The target, a putative zinc ribbon domain protein from Candidatus Hepatoplasma crinochetorum, had this sequence: MSNQKICQSCGMPLKRDKNGPAKEKDGSPSEKYCSYCYKNGEFTSPNFTVKDMQDKNAEEMKKKHFPKFMINMYNKKLPELERWSETASEPQQ

The starting design, a helical minibinder of 75 residues, had this one: SPEEEAKERTLFMVDLALSLVVEAQRKHRNSPGKLRILEILRKRLKAIEADPGDPKAVAKLKAILEKLEAMLAEQ

Modelled complex:
Amino acid sequence: MSNQKICQSCGMPLKRDKNGPAKEKDGSPSEKYCSYCYKNGEFTSPNFTVKDMQDKNAEEMKKKHFPKFMINMYNKKLPELERWSETASEPQQ
Amino acid sequence: SPEEEAKERTLFMVDLALSLVVEAQRKHRNSPGKLRILEILRKRLKAIEADPGDPKAVAKLKAILEKLEAMLAEQ
């Protein structure tokens, strides 16, 4: 029943996050991000652009022999994810 | 093995597709016709999940993913 959601950073299904759930700074579980992207309330790759994440995803999926159409479809949705769709006016604190 | 790796790739993408079905159901919650289509897609995904070694599994999954992408892009 639990995790039909996808990680709002890298796009992986949260049910596939074997080390999850990711933790907020106060130790509570994240509902948005996987444990590979988010730890203790912070992104593990805080300076990534969406392109950097797409490149990392493609590299990892190629190593696992995913066909190109799967990689393309997986990465195409990333710009719409919450981490990457934020406006320029959002505070940087 | 190559065969087991292919099954795992298929199952990974089935999980992604099932997540997209849920998202599309939320988006189209007020459209009974589109909800009916999404239930058909969900059932097809469960069938692929049950037999990920089917030689047609990847082609079926590709078609489902393309339909889901189109439904999520609708206004």

The site combined a hydrophobic surface, including the target's Pro13, Phe66, Phe69, Met70, Met73 and Tyr74, with positive charges at its Lys15, Arg16 and Lys76. The binder met it with its first and third helices. All structures and binding effects described here came from computation, not from measurement. Each round made one substitution in the binder and compared the result with the parent sequence, meaning the best design up to that point.

The first round put lysine in place of Glu49, a residue of the binder's second helix with no steady target contact. The mutant was classified as neutral for predicted affinity, and the parent sequence stayed. The lysine lay near a like charge, the target's Lys15, but any repulsion was apparently too weak to matter.

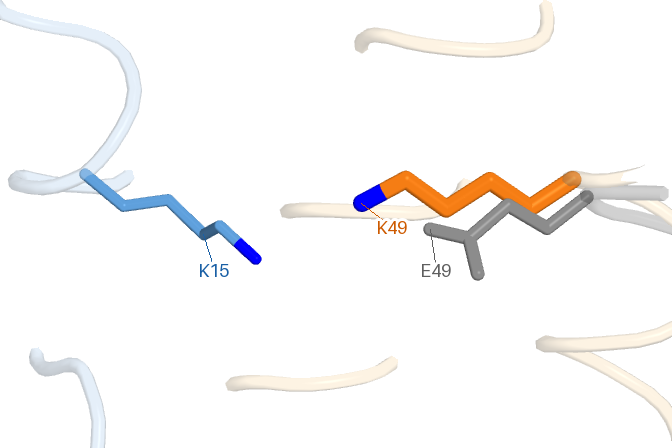
Lysine in place of Glu49 near the target's Lys15, with the old side chain in gray, the new one in orange and the target in blue. The close-ups each come from a single predicted structure, whose polar contacts are dashed; the text counts only contacts that most of the models share.

Next came tyrosine in place of Phe12, which packed from the first helix against the target's Pro13, Arg16, Phe66 and Tyr74. Introduced into the binder, it left the modelled affinity about the same and was not adopted. Tyrosine kept those contacts and added a hydrogen bond to the target's Tyr74. A hydroxyl gives up water to make such a bond, which may explain the lack of a net gain.

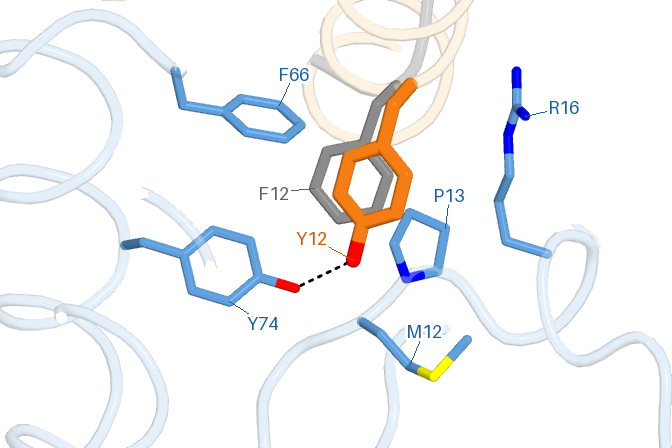
Tyrosine in place of Phe12, with the target's Pro13, Arg16, Phe66 and Tyr74.

Round three tried tyrosine in place of Asp15, a first-helix residue that touched the target's Pro13 and formed salt bridges with its Lys15 and Arg16. The predicted outlook for binding was negative, so the parent sequence stood. The ring packed against all of these residues, but the salt bridges were gone, as were hydrogen bonds from the binder's Leu11 and Ser19. Packing seemed a poor exchange for a complementary charge.

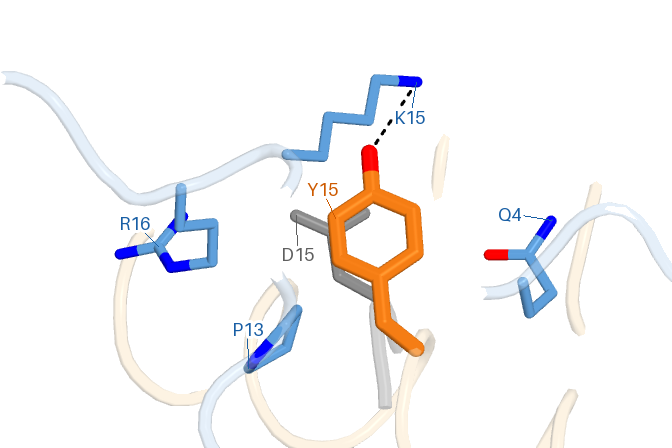
Tyrosine in place of Asp15, with the target's Gln4, Pro13, Lys15 and Arg16.

Isoleucine in place of Asp15 then changed the same salt-bridging residue. This variant was predicted to lower affinity and was set aside. Isoleucine touched only the target's Pro13, and the same hydrogen bonds disappeared. Both an aromatic and an aliphatic replacement had now fared worse, pointing to the negative charge as the useful feature.

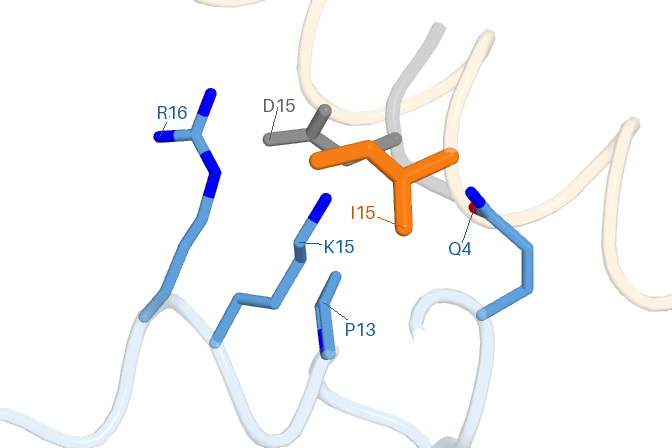
Isoleucine in place of Asp15, with the target's Gln4, Pro13, Lys15 and Arg16.

Further along the first helix, Ser19 made a hydrogen bond to the backbone of the target's Gln4. The read on isoleucine in place of Ser19 was a predicted loss in affinity, and serine remained. Isoleucine packed on the target's Lys5 and Ile6, while the binder's Val22 lost contact with Gln4. The branched side chain, unable to form the hydrogen bond, may also have nudged this stretch of the target aside.

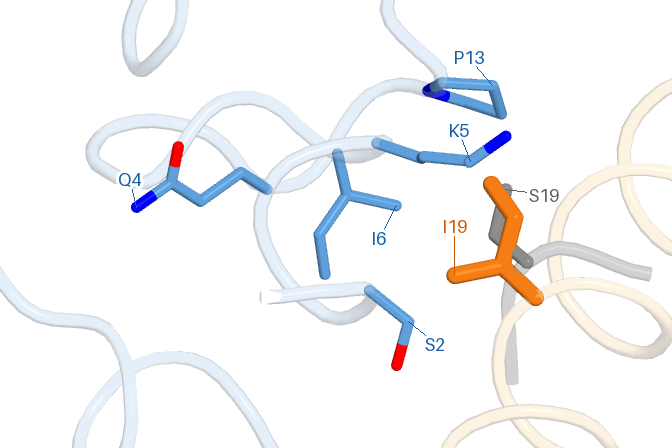
Isoleucine in place of Ser19, with the target's Gln4, Lys5 and Ile6.

Round six put threonine in place of Val22, which rested against the target's Gln4 from the first helix. The modelled association seemed to hold, leaving the parent sequence unchanged. Threonine has nearly the shape of valine and made the same contact, so this spot appeared indifferent to the added polarity.

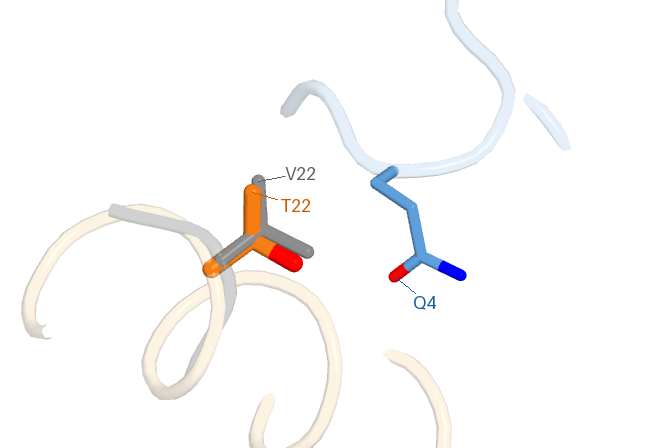
Threonine in place of Val22, beside the target's Gln4.

Methionine in place of Arg9 followed. From the first helix, this arginine hydrogen-bonded to the backbone of the target's Lys64 and His65 and packed on its His65 and Phe66. The prediction classed the mutant as affinity-reducing, and it was dropped. Methionine packed on the target's Phe66 and Pro67 but made no hydrogen bonds there. It offered length and flexibility without the guanidinium group, which probably anchored the binder to the target's backbone.

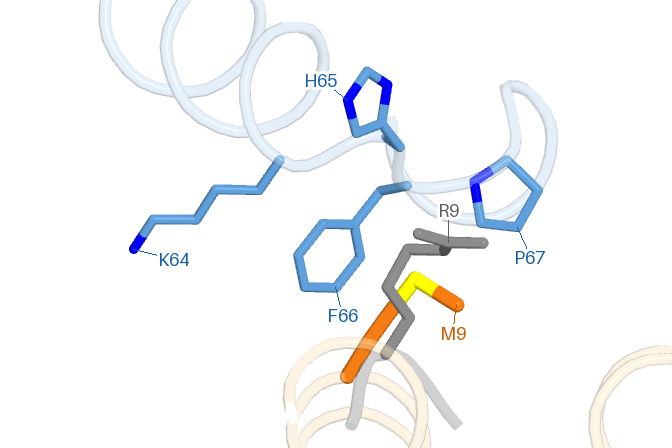
Methionine in place of Arg9, with the target's Lys64, His65, Phe66 and Pro67.

On the binder's third helix, Glu69 lay against the target's Lys76 and formed a salt bridge with it. Leucine in place of Glu69 gave a computed affinity that was essentially conserved, and the parent sequence was kept. The leucine packed on the target's Met73, as the binder's Glu66 now did too. Either this packing offset the lost salt bridge, or the bridge had been worth little.

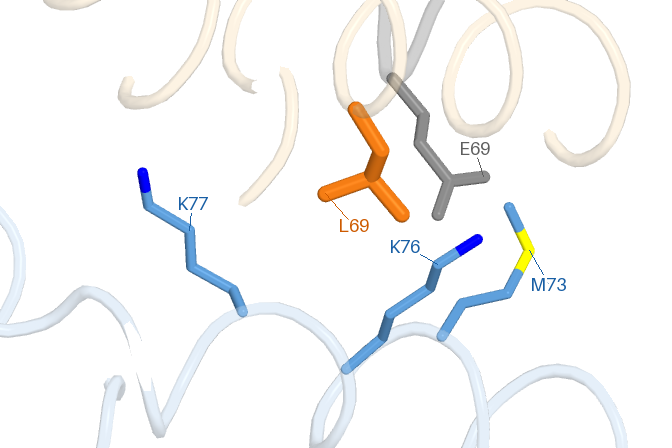
Leucine in place of Glu69, with the target's Met73, Lys76 and Lys77.

Round nine put tyrosine in place of Arg9, the residue bonded to the backbone of the target's Lys64 and His65. The predicted binding outlook was strongly negative, and arginine stayed. Tyrosine packed on the target's Lys64 and Phe66 without those hydrogen bonds, and the whole binder shifted. Its Phe12 no longer packed on the target's Arg16, nor its Asp15 on Lys15. Like methionine, tyrosine removed the anchor, and its rigid ring was probably harder to accommodate as well.

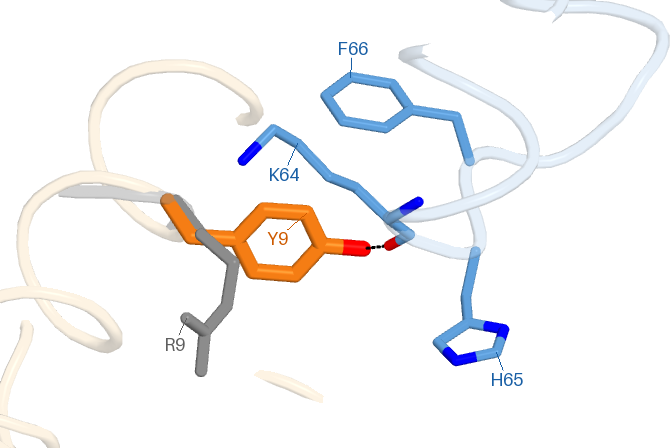
Tyrosine in place of Arg9, with the old binder laid onto the new pose beside the target's Lys64, His65 and Phe66.

Glutamine in place of Glu69 removed the charge that paired with the target's Lys76 while keeping the side chain's size. The variant was predicted to preserve affinity and did not replace the parent sequence. Glutamine, like leucine, settled against the target's Met73. Since a polar and a nonpolar residue served equally well, the salt bridge looked dispensable.

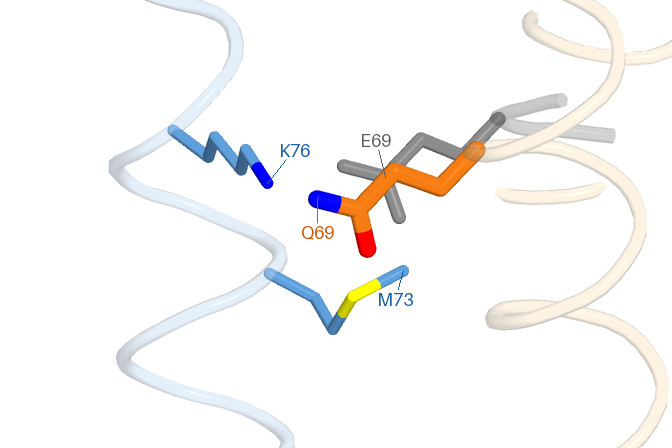
Glutamine in place of Glu69, with the target's Met73 and Lys76.

Round eleven put phenylalanine in place of Leu65, a third-helix residue that packed on the target's Met73. Here the read was a predicted gain in affinity, and the variant became the parent sequence. The ring reached the target's Met70 as well as Met73, and the binder's Phe12, Met13 and Asp15 picked up further packing. Flexible methionine side chains fit well against aromatic rings, so fuller coverage of this hydrophobic patch was the likely cause. The gain came despite the loss of hydrogen bonds from the binder's Leu11 to the target's Arg16 and from Ser19 to Gln4, suggesting that neither was essential.

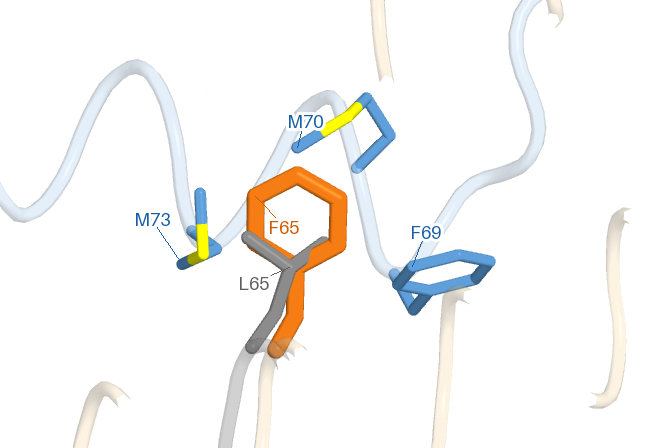
Phenylalanine in place of Leu65, with the target's Phe69, Met70 and Met73.

With Phe65 now in the binder, the next substitution was leucine in place of Lys62, which lay against the target's Phe69 one helical turn earlier. The modelled association seemed to deteriorate, and lysine was retained. Leucine packed on the same ring and no other contact changed, so the contacts did not explain the loss.

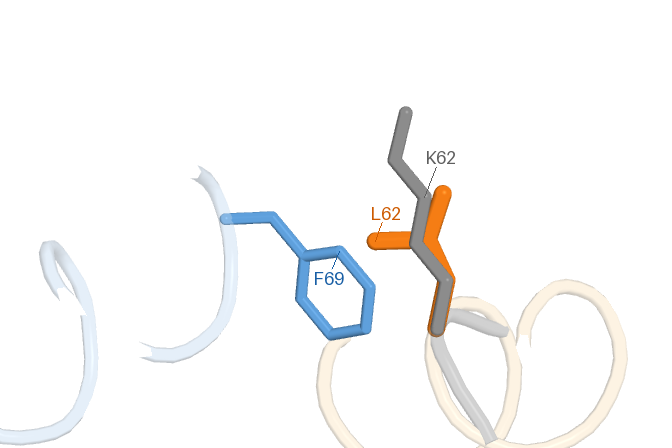
Leucine in place of Lys62, beside the target's Phe69.

Back on the first helix, Leu16 touched the target's Pro13 and Tyr74. The mutant with tryptophan in place of Leu16 was classified as enhancing predicted affinity, and it became the parent sequence, carrying Phe65 with it. Tryptophan gave up the target's Pro13 but spanned its Met70, Met73, Tyr74 and Lys77, while the binder's Phe12 also reached Met70. The broad indole ring probably filled space that leucine had left open, on the same methionine patch that Phe65 covered from the third helix.

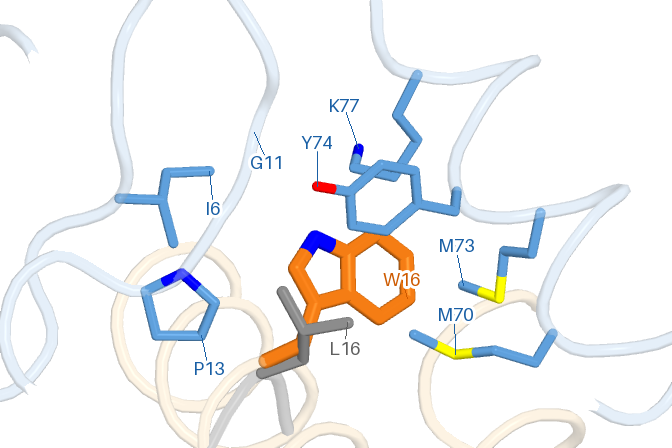
Tryptophan in place of Leu16, with the target's Pro13, Met70, Met73, Tyr74 and Lys77.

Round fourteen tried histidine in place of Lys62, the binder residue lying on the target's Phe69. Once introduced, it gave a predicted affinity much like that of the parent sequence, which stayed. Histidine kept the same contact. The position may prefer some polarity, given the earlier result with leucine, although the two were tested in different parent sequences.

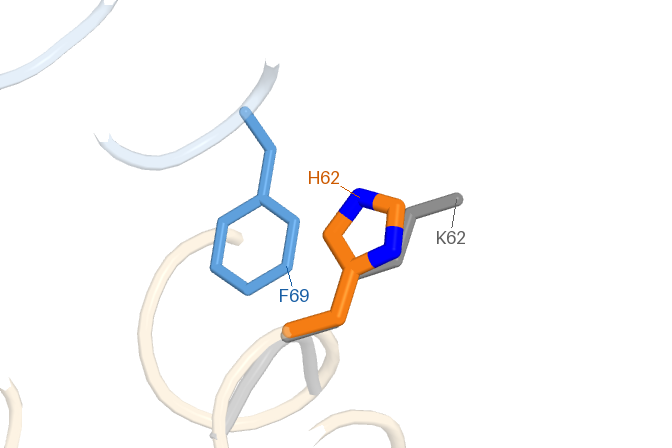
Histidine in place of Lys62, beside the target's Phe69.

Then came tyrosine in place of Leu18, a first-helix residue that packed on the target's Gln4. The computed outlook for binding was neutral, and leucine remained. Tyrosine found no steady partner, and the binder's Val22 also lost its contact with Gln4. Packing on that glutamine apparently contributed little.

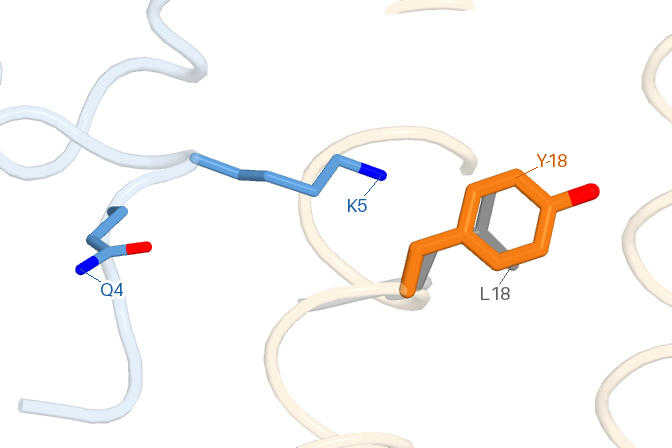
Tyrosine in place of Leu18, with the target's Gln4 and Lys5.

Lysine in place of Glu69 reversed the charge of a residue that, in this parent sequence, packed on the target's Met73 and paired with its Lys76. The variant was predicted to be affinity-preserving and was not carried forward. Lysine kept the Met73 contact without the salt bridge. Together with leucine and glutamine, it suggested that charge mattered little at this position.

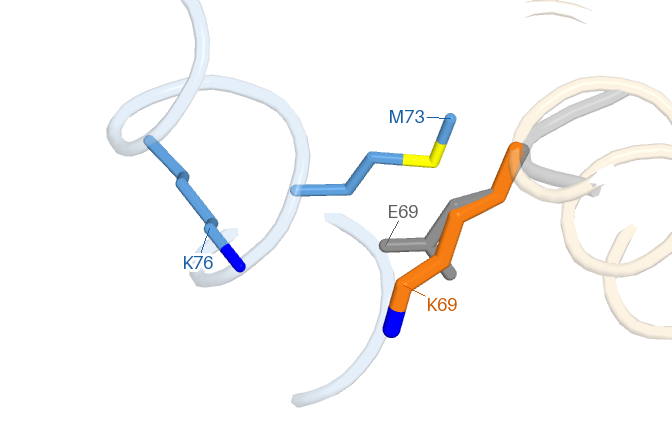
Lysine in place of Glu69, with the target's Met73 and Lys76.

Round seventeen put glutamate in place of Leu11, which by then only grazed the target's Arg16 from the first helix. The modelled read was no real difference in affinity, so the parent sequence stood. Glutamate did form a salt bridge with that arginine. However, the binder's Glu8 and Asp15 already paired with it, and another acid probably had little to add.

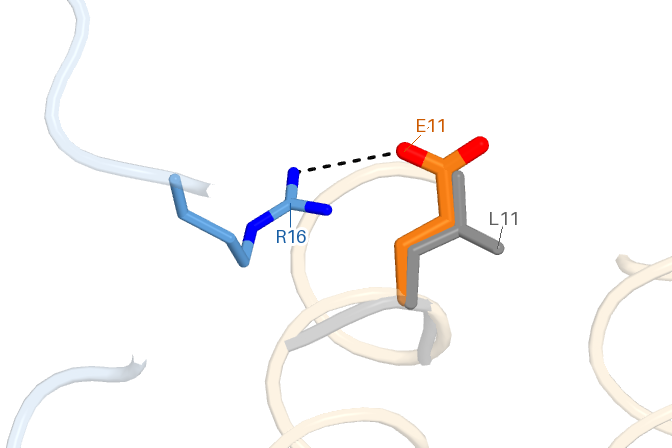
Glutamate in place of Leu11, beside the target's Arg16.

Phenylalanine in place of Leu18 revisited the contact with the target's Gln4. The predicted association seemed to hold, and the substitution was not adopted. The ring made only glancing contact with the glutamine. As with tyrosine, a larger side chain seemed to offer nothing where it found no surface to cover.

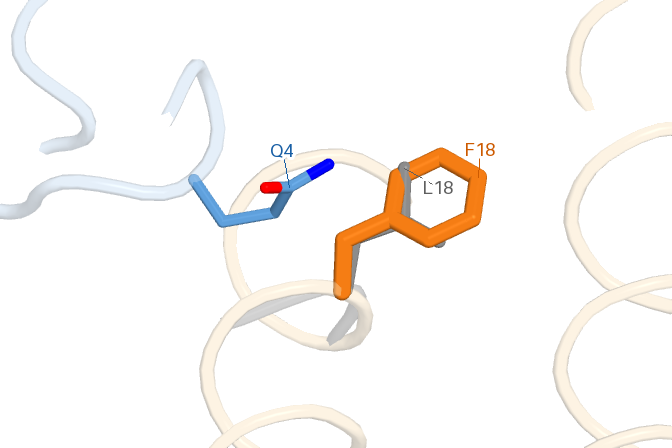
Phenylalanine in place of Leu18, beside the target's Gln4.

Round nineteen put glutamate in place of Phe12, whose ring now sat among the target's Met12, Pro13, Arg16, Phe66, Met70 and Tyr74. The prediction classed this mutant as sharply affinity-reducing, and phenylalanine stayed. Glutamate kept only the target's Arg16 and Phe66, with no salt bridge, and the binder's Leu20 lost contact with the target's Met73. Trading the ring for a charge in a mostly hydrophobic pocket was the likely cost, since tyrosine had been tolerated.

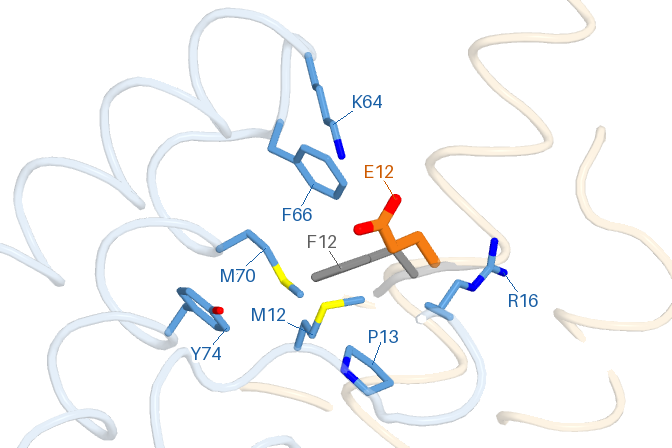
Glutamate in place of Phe12, with the target's Met12, Pro13, Arg16, Phe66, Met70 and Tyr74.

The best design overall carried phenylalanine in place of Leu65 and tryptophan in place of Leu16. It was predicted to bind far better than the starting design, with a confidently modelled interface. Its sequence was: SPEEEAKERTLFMVDWALSLVVEAQRKHRNSPGKLRILEILRKRLKAIEADPGDPKAVAKLKAIFEKLEAMLAEQ

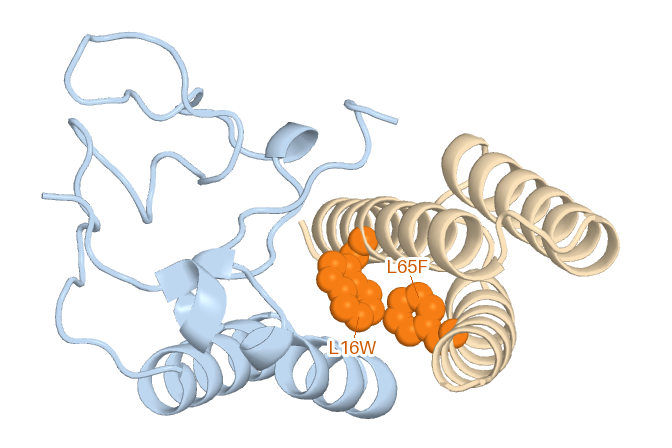
The final complex, with the target in pale blue, the binder in pale orange and the side chains that differ from the start as orange spheres.

Taken together, the predictions favored an aromatic core held between polar anchors. Tryptophan at binder position 16 and phenylalanine at 65 covered the target's Met70 and Met73, while position 12 called for a ring, either phenylalanine or tyrosine, between the target's Pro13, Phe66 and Tyr74. On one side, arginine was preferred at binder position 9, bonding to the backbone of the target's Lys64 and His65. On the other, aspartate was preferred at 15, facing the target's Lys15 and Arg16.

Binder positions 11, 18, 22, 49 and 69 tolerated the substitutions tried, and neither a new salt bridge at 11 nor added bulk at 18 improved predicted binding. The predictions argued against isoleucine for the small serine at 19, leucine at 62 and hydrophobic replacements for either anchor, and most strongly against tyrosine at 9 and an acid at 12. They favored larger side chains where those could lie across the target's methionine patch with both anchors intact.